# Fitting a helical minibinder to a YdhG-like domain

How does a small helical protein cover a surface where aromatic rings lie beside charged side chains and exposed backbone? Burying a ring is usually favorable, but a polar group that gives up its water needs a new partner. That is the problem posed by our target, a YdhG-like domain-containing protein.

Here is the target sequence: MAGAQDPEAVLAAIALWPEPDRSLALRLHALVQEAAPHLTLRLWYGMPAYALKGKVVCFFQPAHRFKTRYATLGFTDQARLDQGRMWPVAFALKDLGLEEEAQVQALLRRAVG

And here is our starting minibinder, 85 residues long: SADEEIERLFNSLSDKQFKIAFDTLIEFAKEKARARGYSEEEVEAIVEYISNGFAYVFSEGGFSEEELAELLRRIGRRLRAAAAQ

Predicted starting complex, target first:
């Protein structure tokens, strides 16, 4: 797809996805814009990803493409989530209610913080 | 490098093409695992690992340069075949 580095092209591709992946990815985008506005949307191995200075910090793996039970919000080693000797870097997303959105926002703020 | 070529390929694909490419990756991984002597149970575990950890498959060096080049060729052939329908 031309425009892998063009956020509008990436969002247009997401808009064609089946549910729940479409709504999850679009809602995640809004949460990133609020919590980590300096991250830029791009494609990374065909997945929507959010990068700072060209380095991917987090990504969204849609369930429908991989036949998994859930979508995944994942973080790379660029995410500053270090806490002690062990911390999570990948999260299953089935839905985003109020509590889940708050958790995602906190993760995003920490990842870039 | 073959890693960069794989990323560019997957970034260029429509949703339908992505599914074809992913299926090709899965069959390729199964073939390599069987050639290495893994049982069918172990092959299925590898498939599940790739499906759940797709983002990490290429970044953790799971395939040699030669294997990635072969995978690229197979994906290309299948995408061309699908386009000819």
């Amino acid at each position: 797809m031309a425009g892998a580095q063009d956020p509008e092209a990436v969002l247009a591709a997401i808009a064609l996805w089946p549910e729940p992946d479409r709504s999850l990815a679009l809602r995640l985008h809004a949460l990133v814009q609020e919590a980590a506005p300096h991250l830029t949307l791009r494609l990374w191995y065909g997945m929507p990803a959010y990068a700072l200075k060209g380095k991917v910090v987090c990504f969204f793996q849609p369930a429908h493409r991989f036949k998994t039970r859930y979508a995944t919000l994942g973080f790379t080693d660029q995410a500053r989530l270090d806490q002690g000797r062990m911390w999570p870097v990948a999260f299953a997303l089935k839905d985003l209610g109020l509590e889940e959105e708050a958790q995602v926002q906190a993760l995003l703020r920490r990842a870039v913080g | 490098s073959a890693d960069e070529e794989i990323e560019r390929l997957f970034n260029s694909l429509s949703d339908k093409q992505f599914k074809i490419a992913f299926d090709t990756l899965i069959e390729f991984a199964k073939e390599k695992a069987r050639a290495r002597g893994y049982s069918e149970e172990e092959v299925e575990a590898i498939v599940e690992y790739i499906s759940n950890g797709f983002a990490y498959v290429f970044s953790e060096g799971g395939f040699s340069e030669e294997e990635l080049a072969e995978l690229l060729r197979r994906i290309g052939r299948r995408l061309r075949a699908a386009a000819a329908q």

Every structure and binding effect we discuss is inferred by computation, not observed in an experiment. Each candidate makes substitutions in the binder and is compared with the parent sequence, the best design up to that point.

## Helix 3 and the aromatic surface

We begin with p.Phe58Asp, in helix 3, where the phenylalanine rests against target Tyr45. The substitution is predicted to destabilize the complex. Asp58 finds no lasting partner, and binder Ile6 and Phe54 also lose Tyr45, although contacts appear at target Arg65 and Lys67. A carboxylate is probably a poor cover for this ring. We keep the parent sequence.

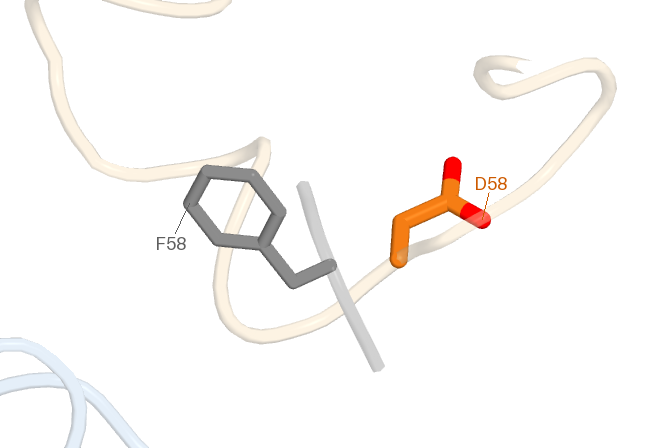
Here is p.Phe58Asp, with the old binder laid onto the new pose, the old side chain gray and the new one orange; target residues, blue in close-ups, are too distant to be drawn. Dashes in these pictures mark polar contacts in a single prediction; the text counts only contacts that most of the models share.

Next comes p.Gly53Asn, at a helix 3 glycine that only grazes target Gln61. The modelled interface improves, and this candidate becomes the parent sequence. Asn53 is just as peripheral, but binder Asp23 gains a salt bridge to target Lys67. Local contacts do not explain the gain; perhaps replacing a flexible glycine steadies the helix.

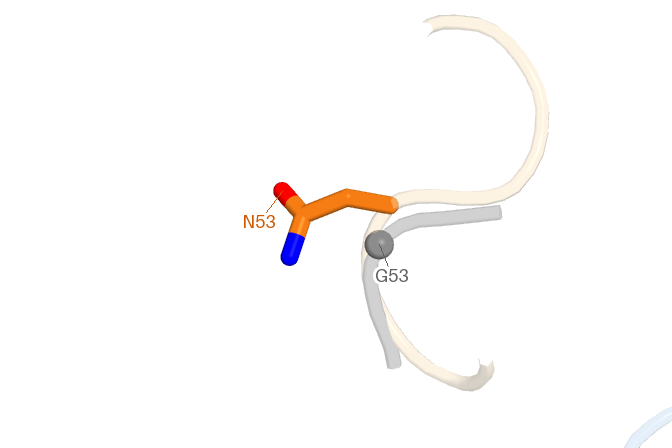
The p.Gly53Asn site has no target residue near enough to be drawn.

With p.Tyr56Phe, we remove the hydroxyl from a helix 3 ring that lies against target Phe59. Predicted stability is essentially unchanged, and tyrosine stays. Phe56 keeps the same packing, which suggests that the ring does the work.

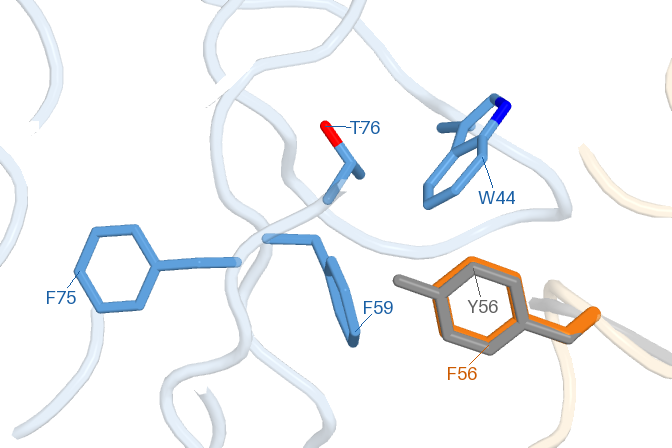
We see p.Tyr56Phe with target Trp44, Phe59, Phe75 and Thr76.

Now consider p.Asn11Phe, p.Ser51His and p.Phe54Tyr together. In helix 1, Asn11 touches target Ala4 and Leu43 and hydrogen-bonds to the backbone of Tyr45 and Gly46. In helix 3, the Ser51 backbone bonds to target Gln61, while Phe54 nestles against target Tyr45, Met47 and Phe66. The modelled interface deteriorates sharply, and the candidate is dropped. No reliable binding arrangement emerges. Losing the asparagine's hydrogen bonds may matter, but we cannot separate the substitutions.

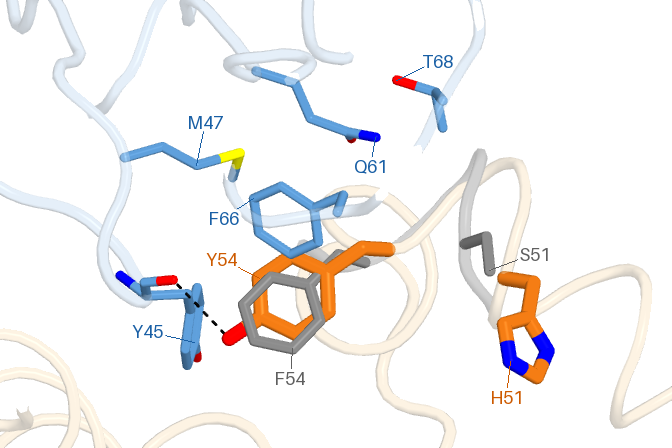
Target Tyr45, Met47, Gln61, Phe66 and Thr68 accompany p.Phe54Tyr and p.Ser51His.

## The loops and the helical face

In the loop after helix 1, p.Ser14Asn replaces a serine that just brushes target Arg65. The modelled interface holds level, so serine remains. Asn14 also skims Arg65, and binder Phe18 loses its contact with target Gly46. This loop side chain seems to contribute little.

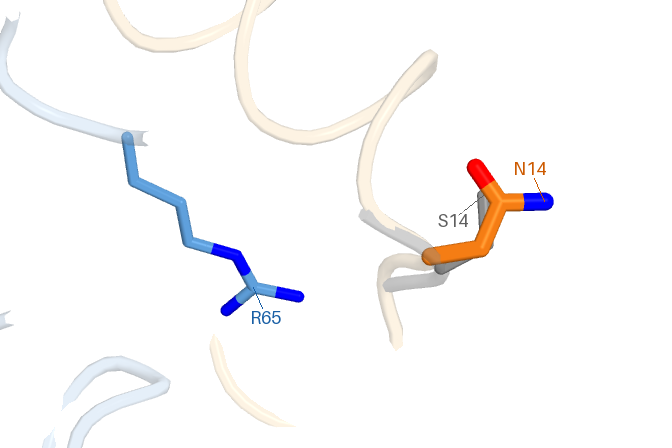
This view shows p.Ser14Asn beside target Arg65.

The next candidate combines p.Lys19Ile, p.Ala55Gly and p.Gly62Ser. Lys19, in helix 2, scarcely reaches target His64; Ala55, in helix 3, sits against target Trp44; Gly62, in a loop, has no persistent partner. Together they are predicted to stabilize the complex, and all three enter the parent sequence.

Ile19 grazes target Arg65, Gly55 lightly meets target Trp44, Met47, Phe59 and Gln61, and Ser62 stays unengaged. The binder's Phe54 backbone now bonds to target Gln61, though its ring leaves Tyr45. Binder Tyr56 gains packing against target Ala90 and a hydrogen bond to the Val89 backbone. Removing the alanine methyl may let helix 3 settle closer, but no candidate tests that alone.

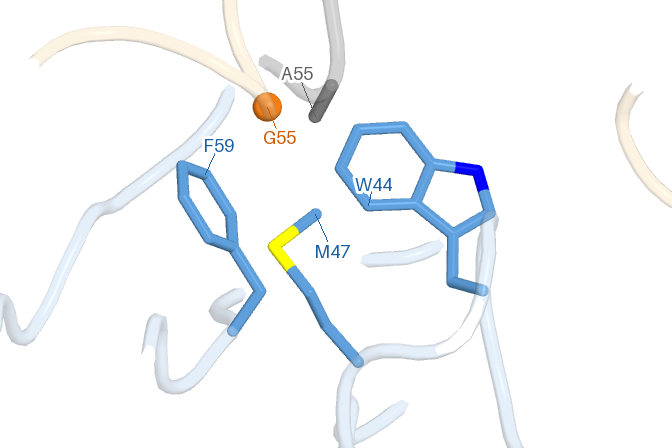
Here p.Ala55Gly appears with target Trp44, Met47 and Phe59.

Take p.Glu7Val, p.Phe54Leu and p.Tyr56Arg. Glu7, in helix 1, pairs with target Arg42 and lies along Trp44 and Tyr45. Phe54 contacts target Met47, Phe66 and Gln61. Tyr56 covers target Phe59 and Ala90 and bonds to the backbone of Phe75 and Val89. The prediction is a large destabilization, so the parent sequence stands. The binder cannot be placed with confidence; removing both aromatic rings is one possible cause.

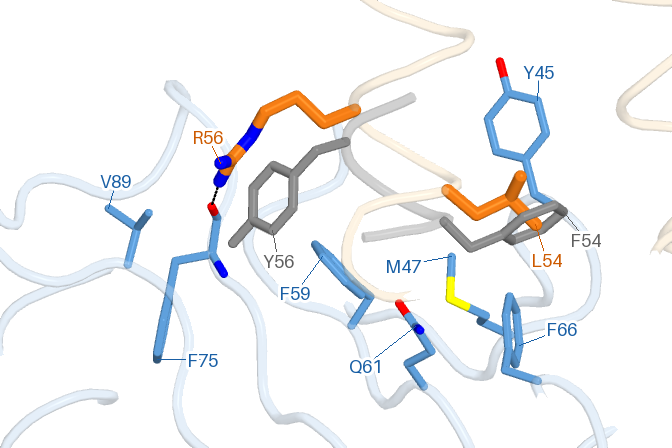
We see p.Tyr56Arg and p.Phe54Leu among target residues including Met47, Phe59, Phe66 and Val89.

Another combination is p.Asn11Glu, p.Phe54Ser and p.Gly55Tyr. It replaces the amide bonded to target Tyr45 and Gly46, the ring against target Met47 and Phe66, and the glycine skimming target Trp44 and its neighbors. This candidate is predicted to destabilize the complex severely and is set aside. Without a trustworthy pose, we can only suspect a lost hydrogen-bond donor, lost packing or crowding at position 55.

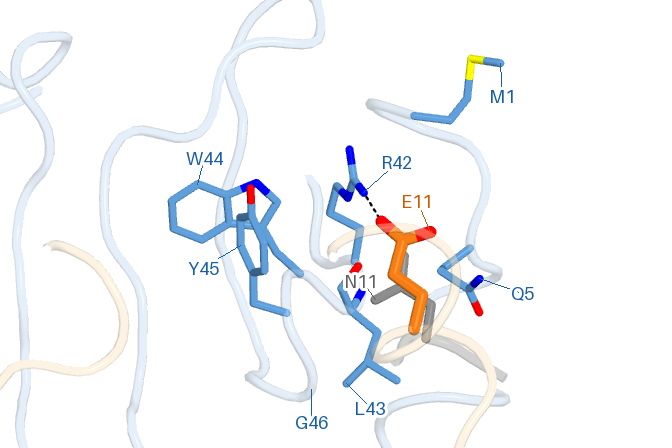
The p.Asn11Glu close-up includes target Leu43, Trp44, Tyr45 and Gly46.

## Hydrogen bonds around the aromatic surface

On its own, p.Ser51Gln lengthens a residue whose backbone bonds to target Gln61. We see no appreciable change in predicted stability, and serine is retained. Gln51 bonds instead to the backbone of target Phe66, binder Asn52 and Gly55 take up Gln61 through their backbones, and binder Phe54 regains target Tyr45. It looks like an even exchange.

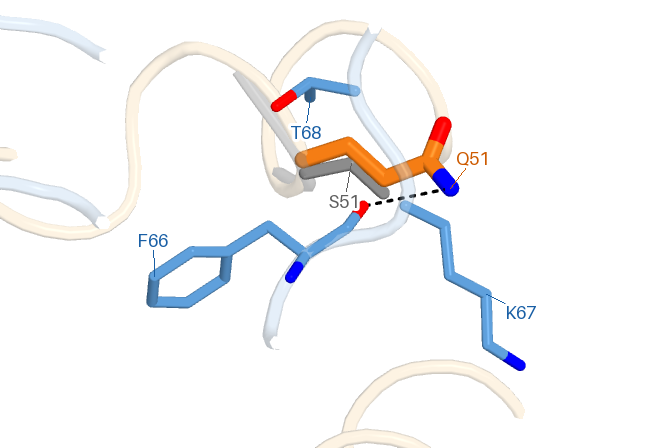
Target Phe66, Lys67 and Thr68 are drawn around p.Ser51Gln.

We return to p.Tyr56Phe, now with the tyrosine touching target Phe59 and Ala90 and bonding to the backbone of Phe75 and Val89. The modelled interface is again about as good, and the parent sequence stays. Phe56 gives up those bonds but packs against target Phe59, Val89 and Ala90. The hydroxyl's bonds may only repay the cost of taking it out of water.

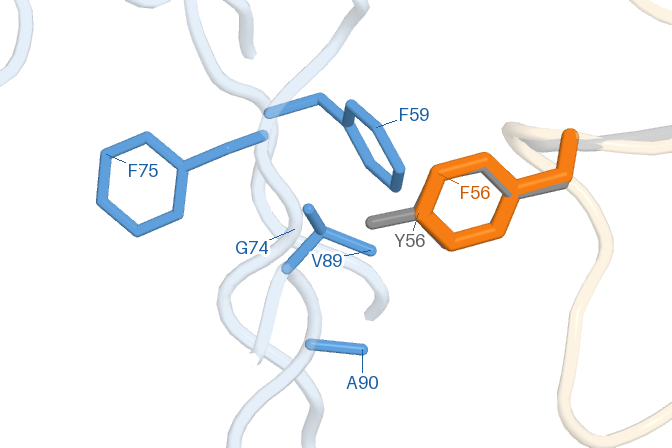
This view places p.Tyr56Phe beside target Phe59, Gly74, Phe75, Val89 and Ala90.

Now we have p.Asn11Met, p.Asn53Glu and p.Phe58Tyr. Asn11 bonds to the target backbone at Tyr45 and Gly46, Asn53 brushes target Gln61, and Phe58 leans on target Tyr45. Predicted stability falls steeply, and none is kept. There is no dependable pose to inspect. Methionine cannot reproduce the amide's bonds, though the other substitutions may share the blame.

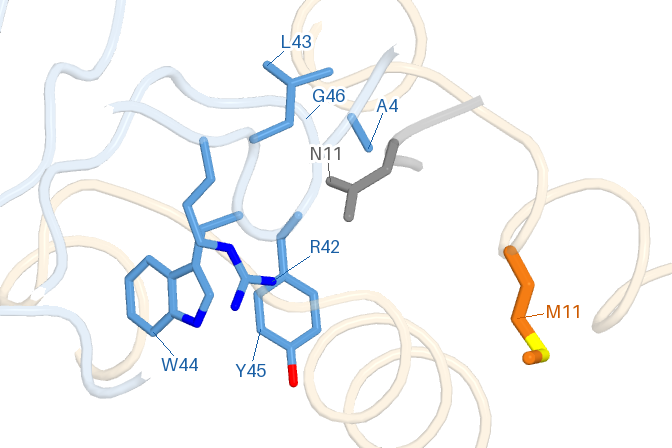
Laid onto the earlier design's pose, p.Asn11Met appears near target Ala4, Leu43, Tyr45 and Gly46.

The combination of p.Ile6Val, p.Phe22Thr and p.Ser51Tyr spans all three helices. Ile6 meets target Tyr45, Phe22 meets target Phe66, and the Ser51 backbone bonds to target Gln61. The modelled interface deteriorates greatly, so we keep the parent sequence. The binder's placement becomes uncertain. Reduced nonpolar coverage or extra bulk at position 51 could each contribute.

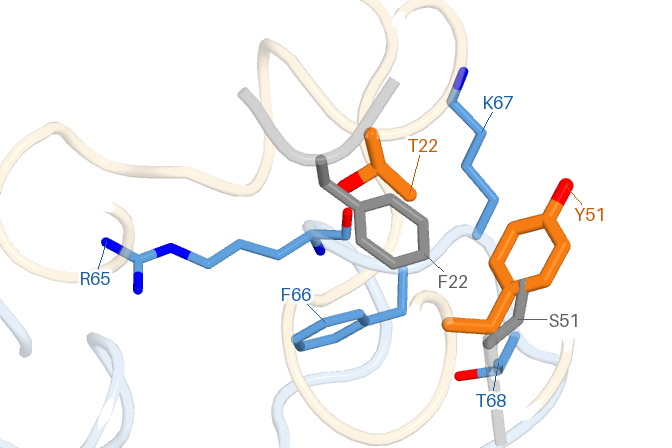
Here p.Ser51Tyr and p.Phe22Thr are laid onto the earlier design's pose, with target Arg65, Phe66, Lys67 and Thr68.

## Facing target His64, Arg65 and Phe66

In helix 2, p.Asp15Gln replaces an aspartate that touches and hydrogen-bonds to target His64 and forms a salt bridge with Arg65. The substitution is predicted to destabilize the complex and is not carried forward. Gln15 makes only glancing contact with either residue. A short, negatively charged side chain apparently suits this patch better than a longer, neutral one.

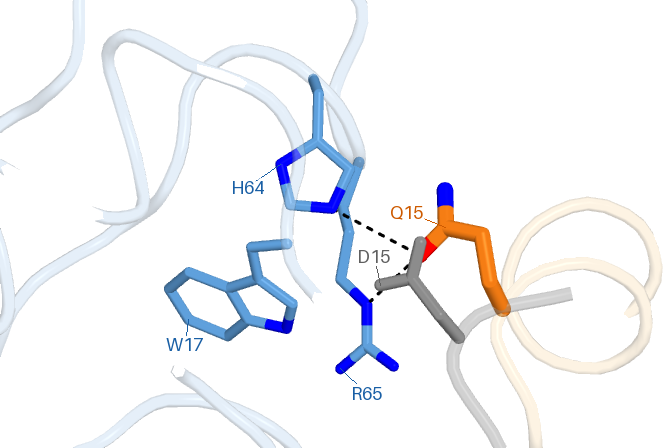
We see p.Asp15Gln with target Trp17, His64 and Arg65.

What about p.Phe54Arg? The original ring lies against target Met47 and Phe66, and the residue's backbone bonds to Gln61. The modelled interface deteriorates drastically, and phenylalanine stays. Arg54 keeps the Gln61 bond, packs against Gln61 and Phe66, and even bonds to the Phe66 backbone, but it loses Met47. Those new contacts probably cannot pay for putting a charge in a nonpolar spot.

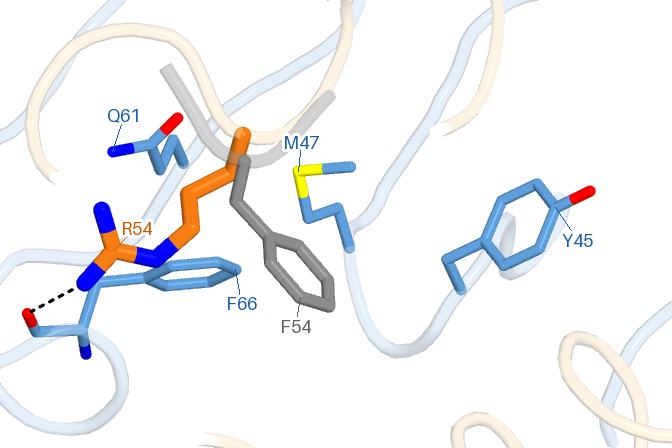
Target Tyr45, Met47, Gln61 and Phe66 frame p.Phe54Arg.

Along helix 2 come p.Asp15Tyr, p.Phe18Gln and p.Asp23Trp. Asp15 engages target His64 and Arg65, Phe18 covers target Gly46, Arg65 and Phe66, and Asp23 pairs with target Lys67. The complex is predicted to be far less stable, and we leave this candidate behind. No convincing pose remains, plausibly because charge pairing and aromatic packing disappear together.

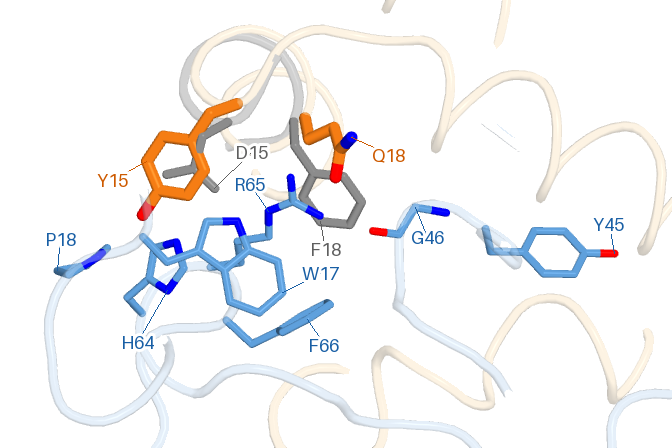
Overlaid on the earlier design's pose, p.Asp15Tyr and p.Phe18Gln appear with target residues including Gly46, His64, Arg65 and Phe66.

## Around target Trp44, Tyr45 and Met47

Back in helix 1, p.Glu7Leu replaces the glutamate that pairs with target Arg42 and rests on Trp44 and Tyr45. Predicted stability hardly moves, and the parent sequence is unchanged. Leu7 loses the salt bridge but keeps both rings, while binder Phe54 regains target Tyr45. Packing seems able to make up for this charge pair.

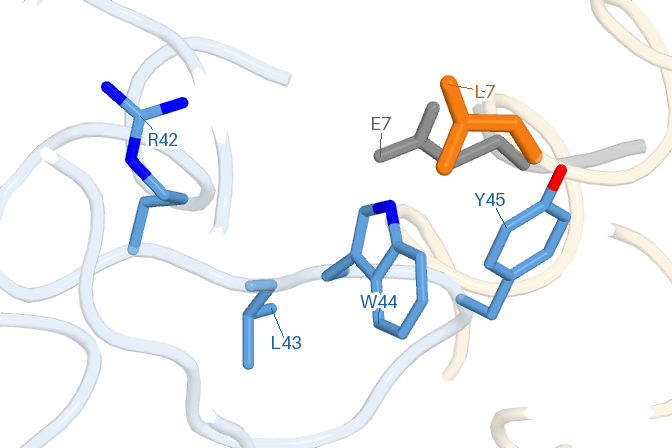
This close-up shows p.Glu7Leu with target Arg42, Leu43, Trp44 and Tyr45.

With p.Phe54Val, a small branched side chain replaces the ring spanning target Met47 and Phe66. The modelled interface deteriorates, so the ring is retained. Val54 reaches only Phe66 and loses the backbone bond to target Gln61; binder Tyr56 also lets go of target Val89 and Ala90. Taken with arginine, this suggests that the position needs both size and nonpolar character.

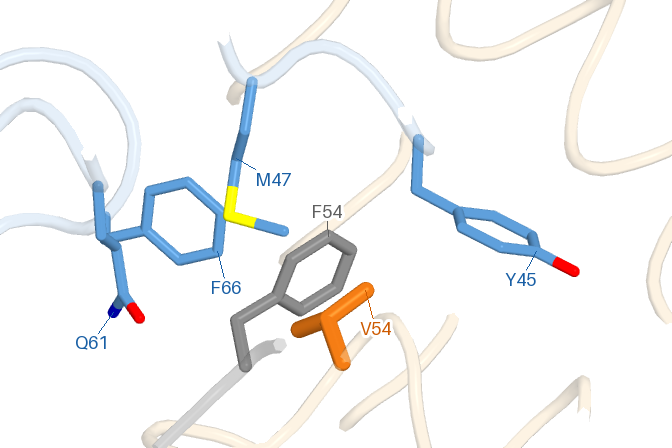
Here p.Phe54Val is drawn with target Tyr45, Met47, Gln61 and Phe66.

In helix 2, p.Phe18Trp enlarges the ring over target Gly46, Arg65 and Phe66. The predicted effect is roughly neutral, and we keep phenylalanine. Trp18 holds on to Arg65 and Phe66 and bonds to the backbone of target Tyr45, but Gly46 packing goes, as does the salt bridge from binder Asp23 to target Lys67. Gains and losses may cancel.

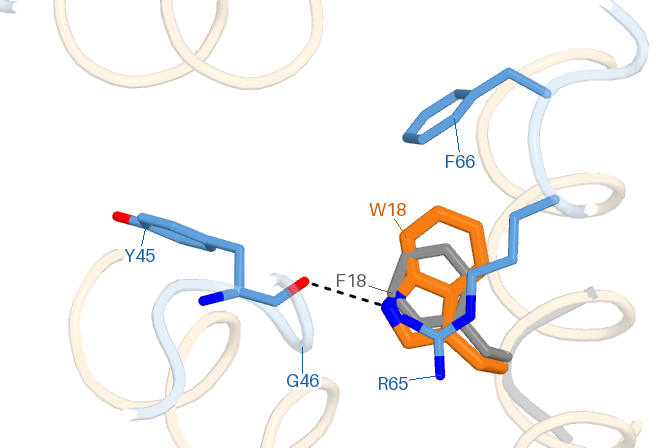
Target Tyr45, Gly46, Arg65 and Phe66 surround p.Phe18Trp.

In helix 3, p.Phe58Ile swaps the ring against target Tyr45 for a branched aliphatic side chain. This is predicted to stabilize the complex, and the candidate becomes the parent sequence. Ile58 still covers Tyr45, while target Gln61 trades the backbone of binder Ser51 for those of Asn52 and Gly55. Recalling aspartate here, we can infer that nonpolar contact matters, and that a more compact side chain may seat the helix better.

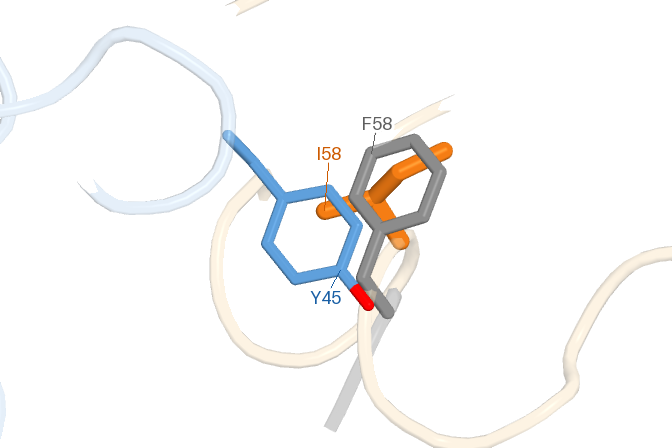
We see p.Phe58Ile beside target Tyr45.

## The interface as a whole

That candidate is the best overall, carrying p.Lys19Ile, p.Gly53Asn, p.Ala55Gly, p.Phe58Ile and p.Gly62Ser. Its interface is confidently modelled and is predicted to be much better than the starting one.

Its sequence reads: SADEEIERLFNSLSDKQFIIAFDTLIEFAKEKARARGYSEEEVEAIVEYISNNFGYVISEGSFSEEELAELLRRIGRRLRAAAAQ

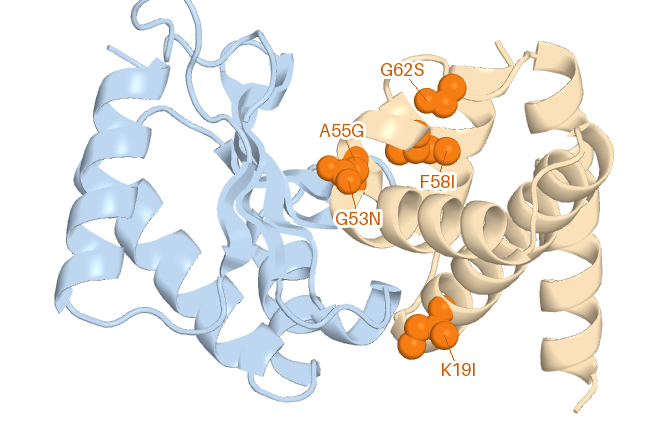
The whole final complex shows the target in pale blue and the binder in pale orange, with side chains that differ from the start as orange spheres.

So what does this target want? The predictions favor a large nonpolar ring at binder position 54, against target Met47 and Phe66; a compact hydrophobic residue at 58, against target Tyr45; and aspartate at 15, beside target His64 and Arg65. Single substitutions support each preference. Position 56 accepts tyrosine or phenylalanine over target Phe59, and position 18 accepts phenylalanine or tryptophan over target Arg65 and Phe66. Positions 7, 14 and 51 also show some latitude.

The predictions favor asparagine over glycine at 53, too. Glycine at 55 and asparagine at 11, whose amide meets the target backbone, look worth keeping, although their evidence comes only from combined substitutions. What the models disfavor is charge at 54 or 58, a small side chain at 54, loss of the carboxylate at 15, and replacing several established contacts at once.